# Side chains at the interface of a minibinder and a Holliday junction resolvase

The target was a Holliday junction resolvase from Paracoccaceae, or possibly one domain of it; such enzymes cut four-way DNA junctions. Its binding site combined an exposed strand with neighbouring helices and loops.

Target sequence: MKDRSAIGRRNRAKGAELEREVAAALFDLTGIAFRRNLRQCQDSGWGDLVTDDPAWPFSIECKRRSAGTGCADDWRAQAAASARKAGQLPVVVYRFDRRPIRCALPLGAIRAAFGDGGAAPPEEWVECSLDGLAYLAREIMAVPGIAGIEGAAP

Starting minibinder, 64 residues: PEGLEYLLDLRVIAEEDEGIDEPLYRLYYEIKSLLEGGDLTVMPEKDPDDPHILNIYVYAPKKQ

The predicted pose of the binder on its target:
Amino acid sequence: MKDRSAIGRRNRAKGAELEREVAAALFDLTGIAFRRNLRQCQDSGWGDLVTDDPAWPFSIECKRRSAGTGCADDWRAQAAASARKAGQLPVVVYRFDRRPIRCALPLGAIRAAFGDGGAAPPEEWVECSLDGLAYLAREIMAVPGIAGIEGAAP
Amino acid sequence: PEGLEYLLDLRVIAEEDEGIDEPLYRLYYEIKSLLEGGDLTVMPEKDPDDPHILNIYVYAPKKQ
Repeated sequence: MKDRSAIGRRNRAKGAELEREVAAALFDLTGIAFRRNLRQCQDSGWGDLVTDDPAWPFSIECKRRSAGTGCADDWRAQAAASARKAGQLPVVVYRFDRRPIRCALPLGAIRAAFGDGGAAPPEEWVECSLDGLAYLAREIMAVPGIAGIEGAAP
Repeated sequence: PEGLEYLLDLRVIAEEDEGIDEPLYRLYYEIKSLLEGGDLTVMPEKDPDDPHILNIYVYAPKKQ
């Protein structure tokens, strides 16, 4: 029974490594500290990385695999479900072996950063780098009336 | 580009289907329509190394 457990532990270690990499990179890019959402916290349906900054707009799901061609449909579905529970926008941050980190997010996030502030059901997804994600997040956090930032103070 | 400030780049990635260009440019035109209504400019560039990827550069007008 432990042989399958060894494989599972290795996969969890790769995922934890990605989460730490992403948290460190986002801190460098934004100054916002993220921490890994440990198992007891994940029971609430939150994403894999969390921050105490209430203005942060993304629910972050991290996926680490040895091989693949892109962001899987079920990864996008999982991120969207977590984002709905959190009242946030979804993003899948994923990496395959020897490939760069990629961020997949819906067109609704692009609209939130640059557009009319309205939320539309996103059916199409695009990708950007972590630099791009950080830029989008800062644009969303700065735009009044998006993600409830406007009027948050009593 | 002249009079424009670079903001970020996006990537559209086609599935392993026939007609790679059609899905890429369809989504590019949706992104273009979304952003250029807000005075942003988007410029597409096929990825030189991967025909399934369309890079989209996003710009805003420079402040005067």

All structures and binding outcomes here came from computed interfaces, not measurements. Each design was built from, and compared with, the best so far, called the working design.

## The binder's first helix

The first design carried L27A, and predicted affinity stayed about the same. The binder's leucine had rested against target E124, which alanine hardly reached, while binder E30 gained contact with target P122. That gain may have offset the loss. The starting sequence remained the working design.

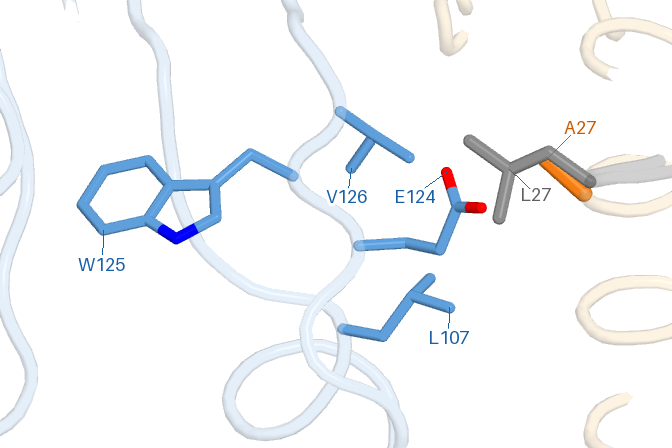
L27A near target L107, E124 and V126, with the old side chain gray, the new one orange and target residues blue. Here and below, any dashes link polar atoms that lie close in one sampled model; the text goes by what most predictions agree on, which may be fewer bonds.

L34N brought a loss in predicted binding. Leucine had lain against target R111; asparagine kept that contact and added a hydrogen bond. Arginine has a hydrocarbon stem beneath its charged tip, and leucine probably covered it better. The binder kept L34.

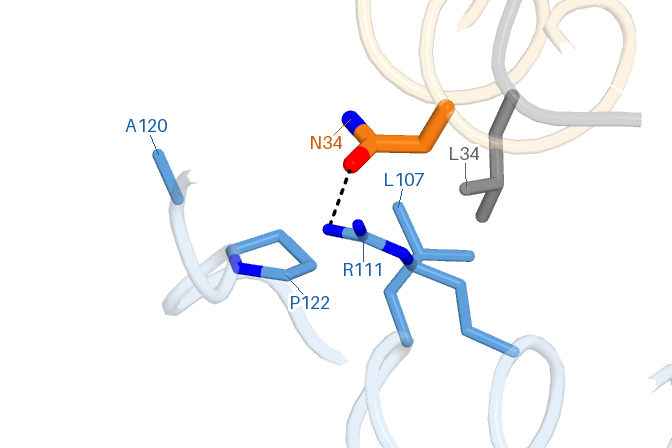
L34N beside target L107, R111 and P122.

## The binder's first strand and the adjacent helix

With L8A and I31M together, modelled affinity was far lower. Binder L8 had touched target F114, Y135 and L136, and binder I31 had met target L107. The variant could not be placed reliably, leaving its contacts unknown. Losing leucine's nonpolar bulk was a plausible cause, but neither mutation was tested alone.

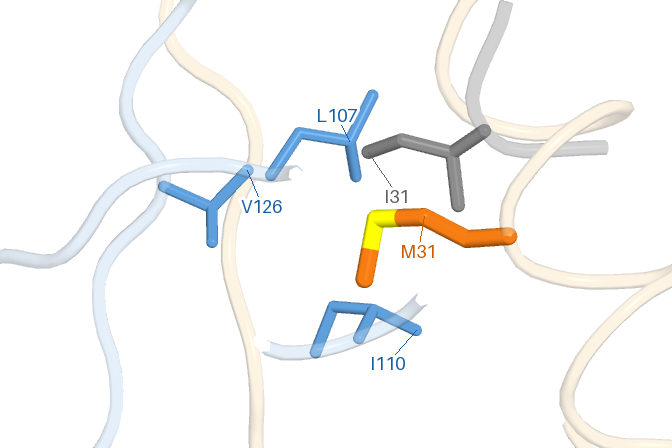
I31M with target L107, I110 and V126.

In silico, the affinity of the L8R and R11M design declined sharply. Binder R11 had shared a backbone hydrogen bond with target E127 while sitting near the like charge of target R102. No dependable arrangement emerged for the variant. Putting a charge against the hydrophobic patch that binder L8 had covered may have been costly, though methionine could also have contributed.

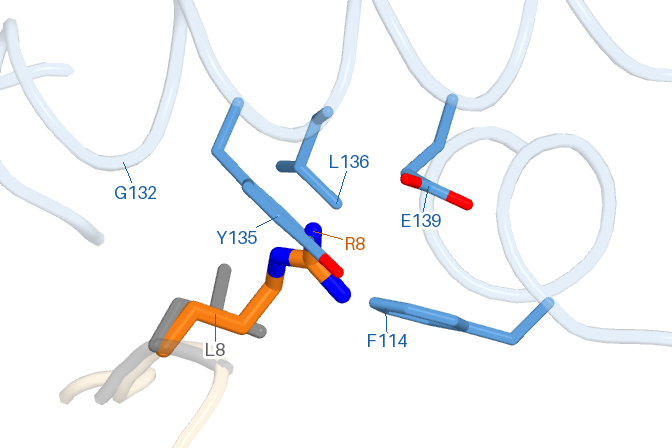
L8R, overlaid on the earlier design's pose, among target F114, Y135 and L136.

Predicted affinity for L10N fell steeply. Binder L10 had leaned on target I110, whereas the variant's position on the target was uncertain. Burying an amide without hydrogen-bond partners is expensive, so this single mutation suggested a need for a nonpolar side chain. The working design was still the starting sequence.

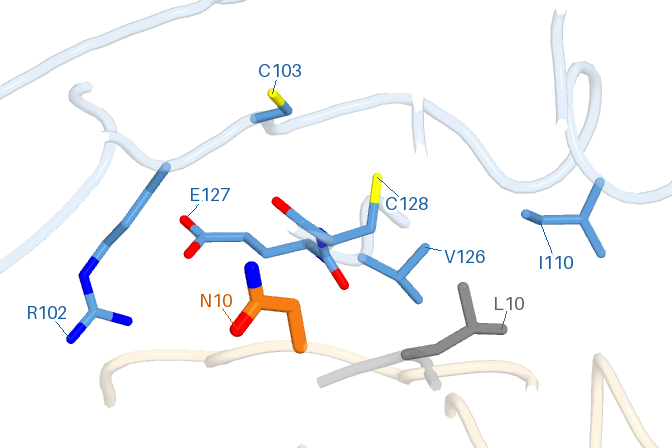
L10N, overlaid on the earlier design's pose, near target I110, V126 and C128.

L27I produced a gain in predicted binding and was carried forward. Both side chains touched target E124, so the contacts did not explain the difference. Isoleucine branches closer to the backbone and may simply have fitted the space better.

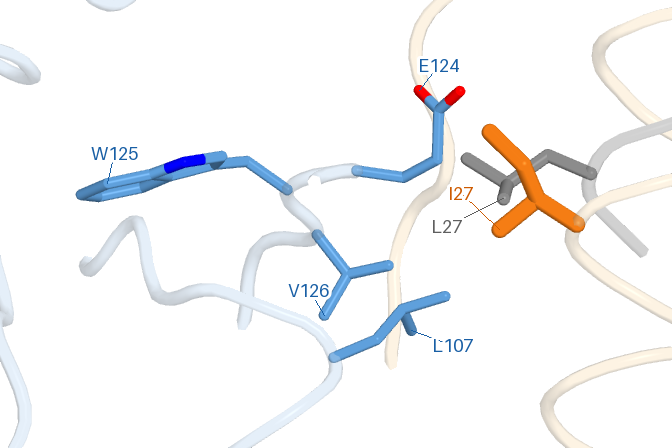
L27I beside target L107, E124 and V126.

For L10A with I27W, computed affinity was far lower than the working design's. The replaced residues had contacted target I110 and E124, respectively, and the variant gave no trustworthy complex. Alanine may have left a cavity, or tryptophan may have crowded its neighbours.

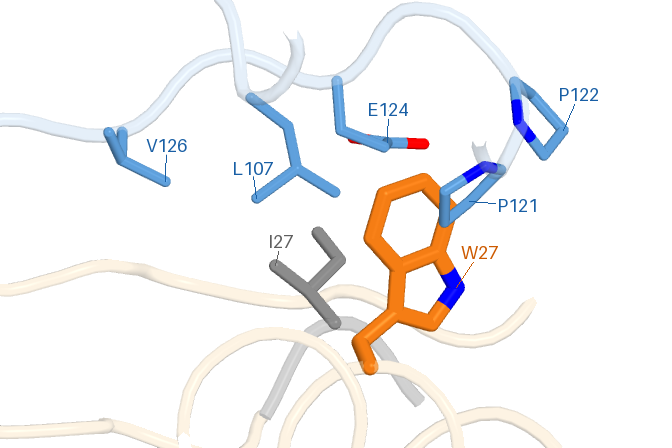
I27W with target L107, P122 and E124.

The modelled affinity of I27H declined. Histidine retained contact with target E124 and added a hydrogen bond to it, while binder R11 settled against target E127. A new hydrogen bond must repay the cost of stripping water from both partners, and this one perhaps did not.

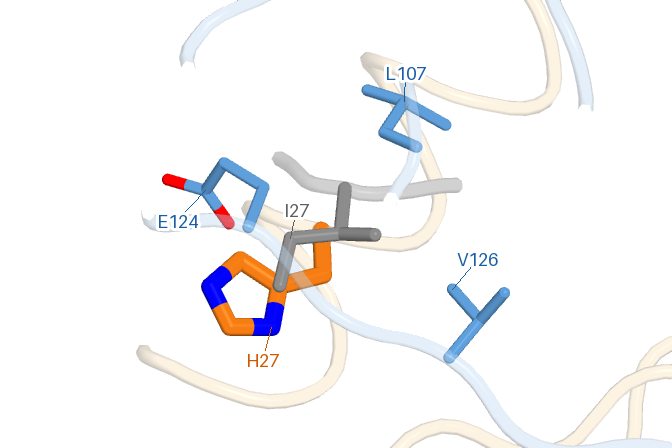
I27H near target L107, E124 and V126.

Predicted affinity for L10G with E30P dropped a long way. Binder L10 had met target I110, and binder E30 had met target P122; the new contacts could not be assigned with confidence. Glycine removes the side chain and proline disrupts a helix's backbone hydrogen bonding, so either could have been responsible.

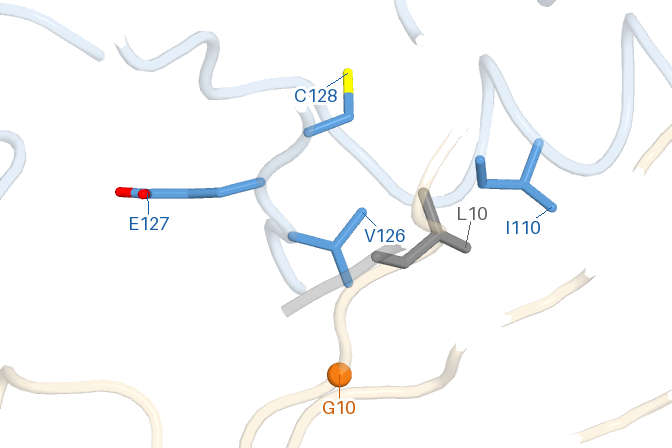
L10G, overlaid on the earlier design's pose, by target I110, V126 and C128.

Combining R11M and I27N led to a loss in predicted binding. Methionine preserved the backbone hydrogen bond to target E127 and lay against target E127 and C128, while asparagine still touched target E124. A penalty for polarity at binder position 27 would agree with I27H, but the two effects were not separated. The working design still carried only L27I.

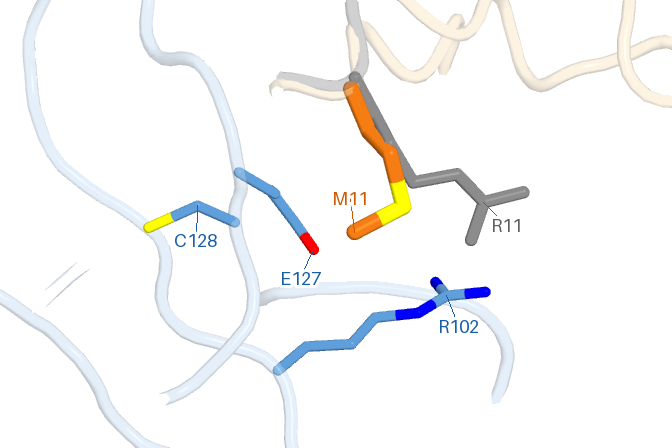
R11M beside target R102, E127 and C128.

With L10I, computed affinity was higher, and the mutation joined the working design. Isoleucine kept leucine's contact with target I110 and also reached target V126, while binder R11 gained packing against target E127. Fuller nonpolar contact was a likely reason, consistent with the poor predictions for designs carrying asparagine, alanine or glycine here.

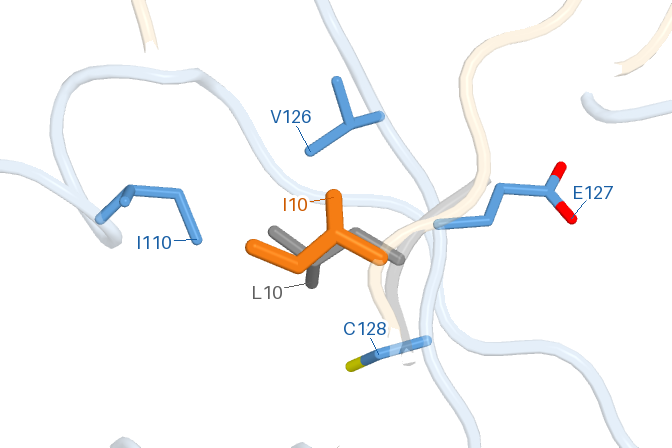
L10I among target I110, V126 and C128.

## The target's aromatic patch and charged strand residues

In silico, L8F with G38K improved affinity, and both were kept. Phenylalanine retained leucine's contacts with target G132 and Y135, gave up F114 and L136, and reached D131. Lysine lay against target F114, where glycine had made no lasting contact. Binder L34 also reached that ring, and salt bridges formed from binder D9 to target R102 and from binder E30 to target R111. Neither mutation could be credited alone.

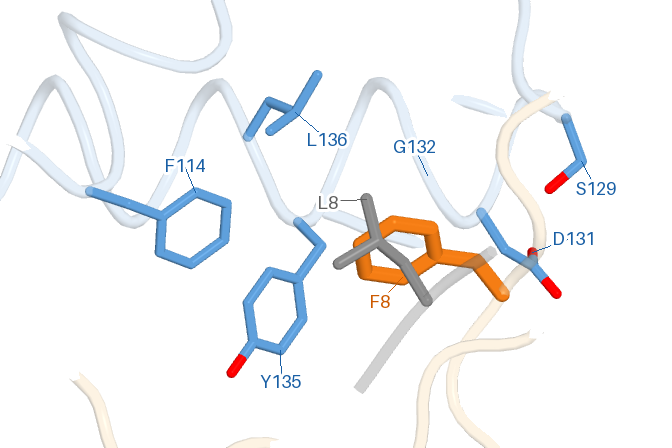
L8F with target F114, D131, G132 and Y135.

Predicted affinity for D9T with R11S was essentially unchanged, so the pair was not adopted. Threonine lost the salt bridge to target R102 and only grazed the target strand. Serine kept the backbone hydrogen bond to target E127 but gave up arginine's salt bridge there, and replaced a like-charge contact with target R102 by a hydrogen bond. Binder F8 also lost target D131. Gains and losses may have cancelled.

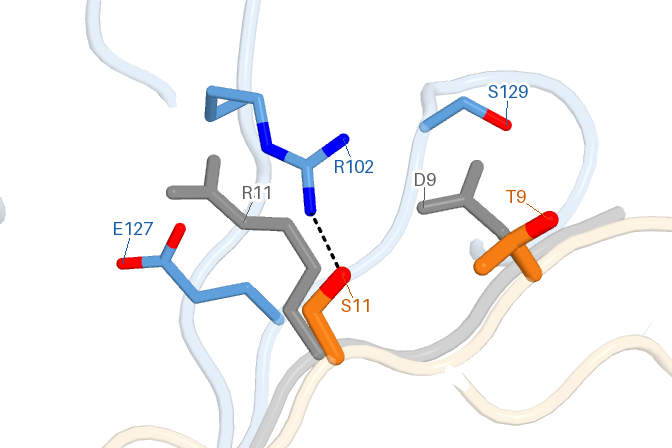
R11S and D9T facing target R102, E127 and S129.

I13N with K38W meant a loss in predicted binding. Asparagine gave up isoleucine's contact with target E127. Tryptophan, like lysine, rested on target F114, and it added a hydrogen bond to that residue's backbone. Binder F8 lost target D131, and binder D9 lost its salt bridge to target R102. These losses may have outweighed the new bond, and neither mutation was kept.

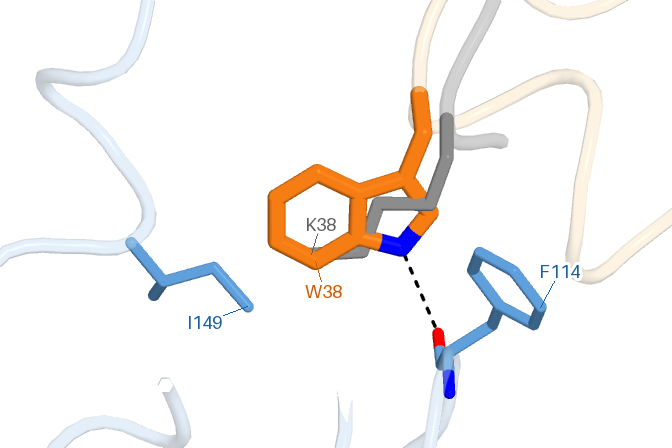
K38W near target F114 and I149.

For D9T with R11D, modelled affinity was similar, and the working design stood. The salt bridge to target R102 moved from binder position 9 to 11, which kept its backbone hydrogen bond to target E127 but lost its salt bridge there. Binder F8 again lost target D131. Relocating the charge pair apparently offered no net benefit.

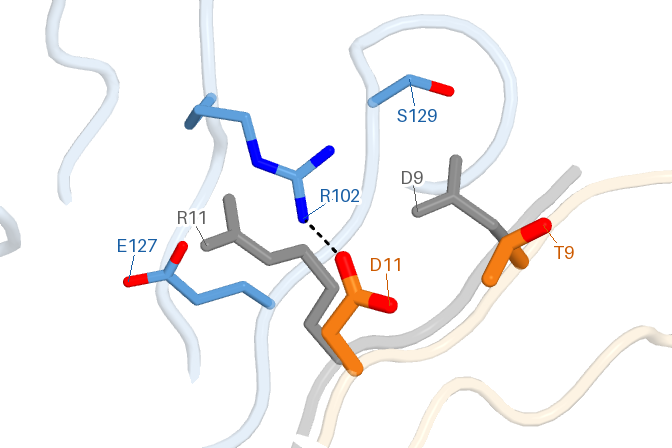
R11D and D9T facing target R102, E127 and S129.

The computed affinity of R11S with D39G improved on the working design, and both were retained. Serine again hydrogen-bonded to target R102 and preserved the backbone link to target E127. Neither residue at binder position 39 made steady target contact. Relieving repulsion while keeping binder D9 may have helped, but so might glycine's freedom in the loop.

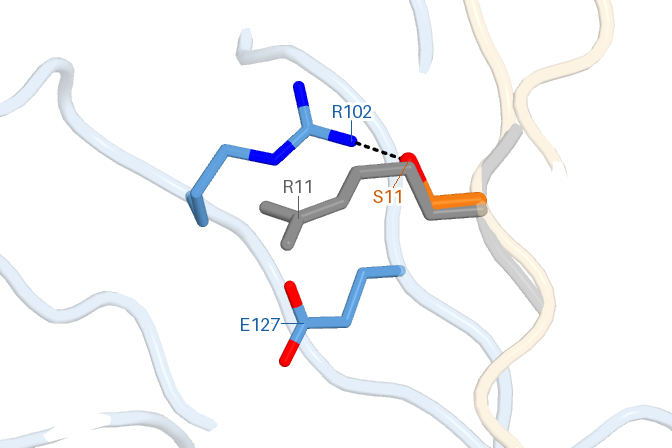
R11S beside target R102 and E127.

## The whole interface

That design was the best overall, carrying L8F, L10I, R11S, L27I, G38K and D39G. Its interface was confidently modelled, and its predicted binding was far better than that of the starting design.

Final sequence: PEGLEYLFDISVIAEEDEGIDEPLYRIYYEIKSLLEGKGLTVMPEKDPDDPHILNIYVYAPKKQ

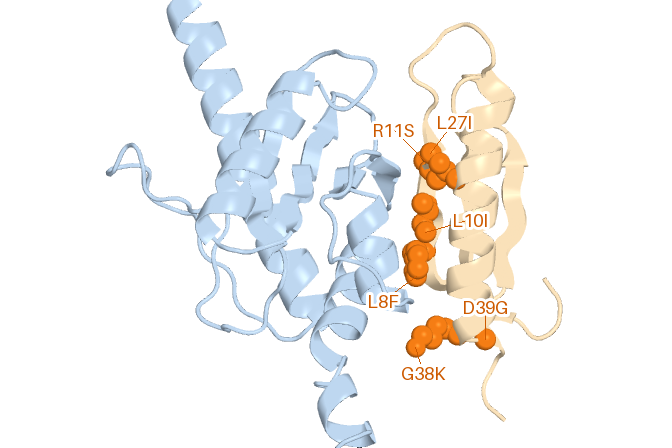
The final complex, with the target pale blue, the binder pale orange and side chains that differ from the start as orange spheres.

The predictions favored a binder strand paired through its backbone with target E127 and S129. Along it, they favored substantial nonpolar side chains: binder L7 and F8 against target Y135, binder I10 against target V126, and binder I13 against target E127. Target R102 was accommodated by an acid and a small hydrogen-bonding residue, binder D9 and S11.

On the binder's helix and following loop, the favored design used nonpolar I27, I31, L34, L35 and L40, together with K38, to cover target L107, I110 and F114. Around them, binder E15, R26 and E30 formed salt bridges with target R76, E124 and R111, respectively.

The predictions argued against polar replacements at binder positions 10, 27 and 34, even where they added a hydrogen bond. Less certainly, because the mutations came in pairs, they also disfavored shrinking binder positions 8 or 10, placing a charge at 8, and putting proline in the helix.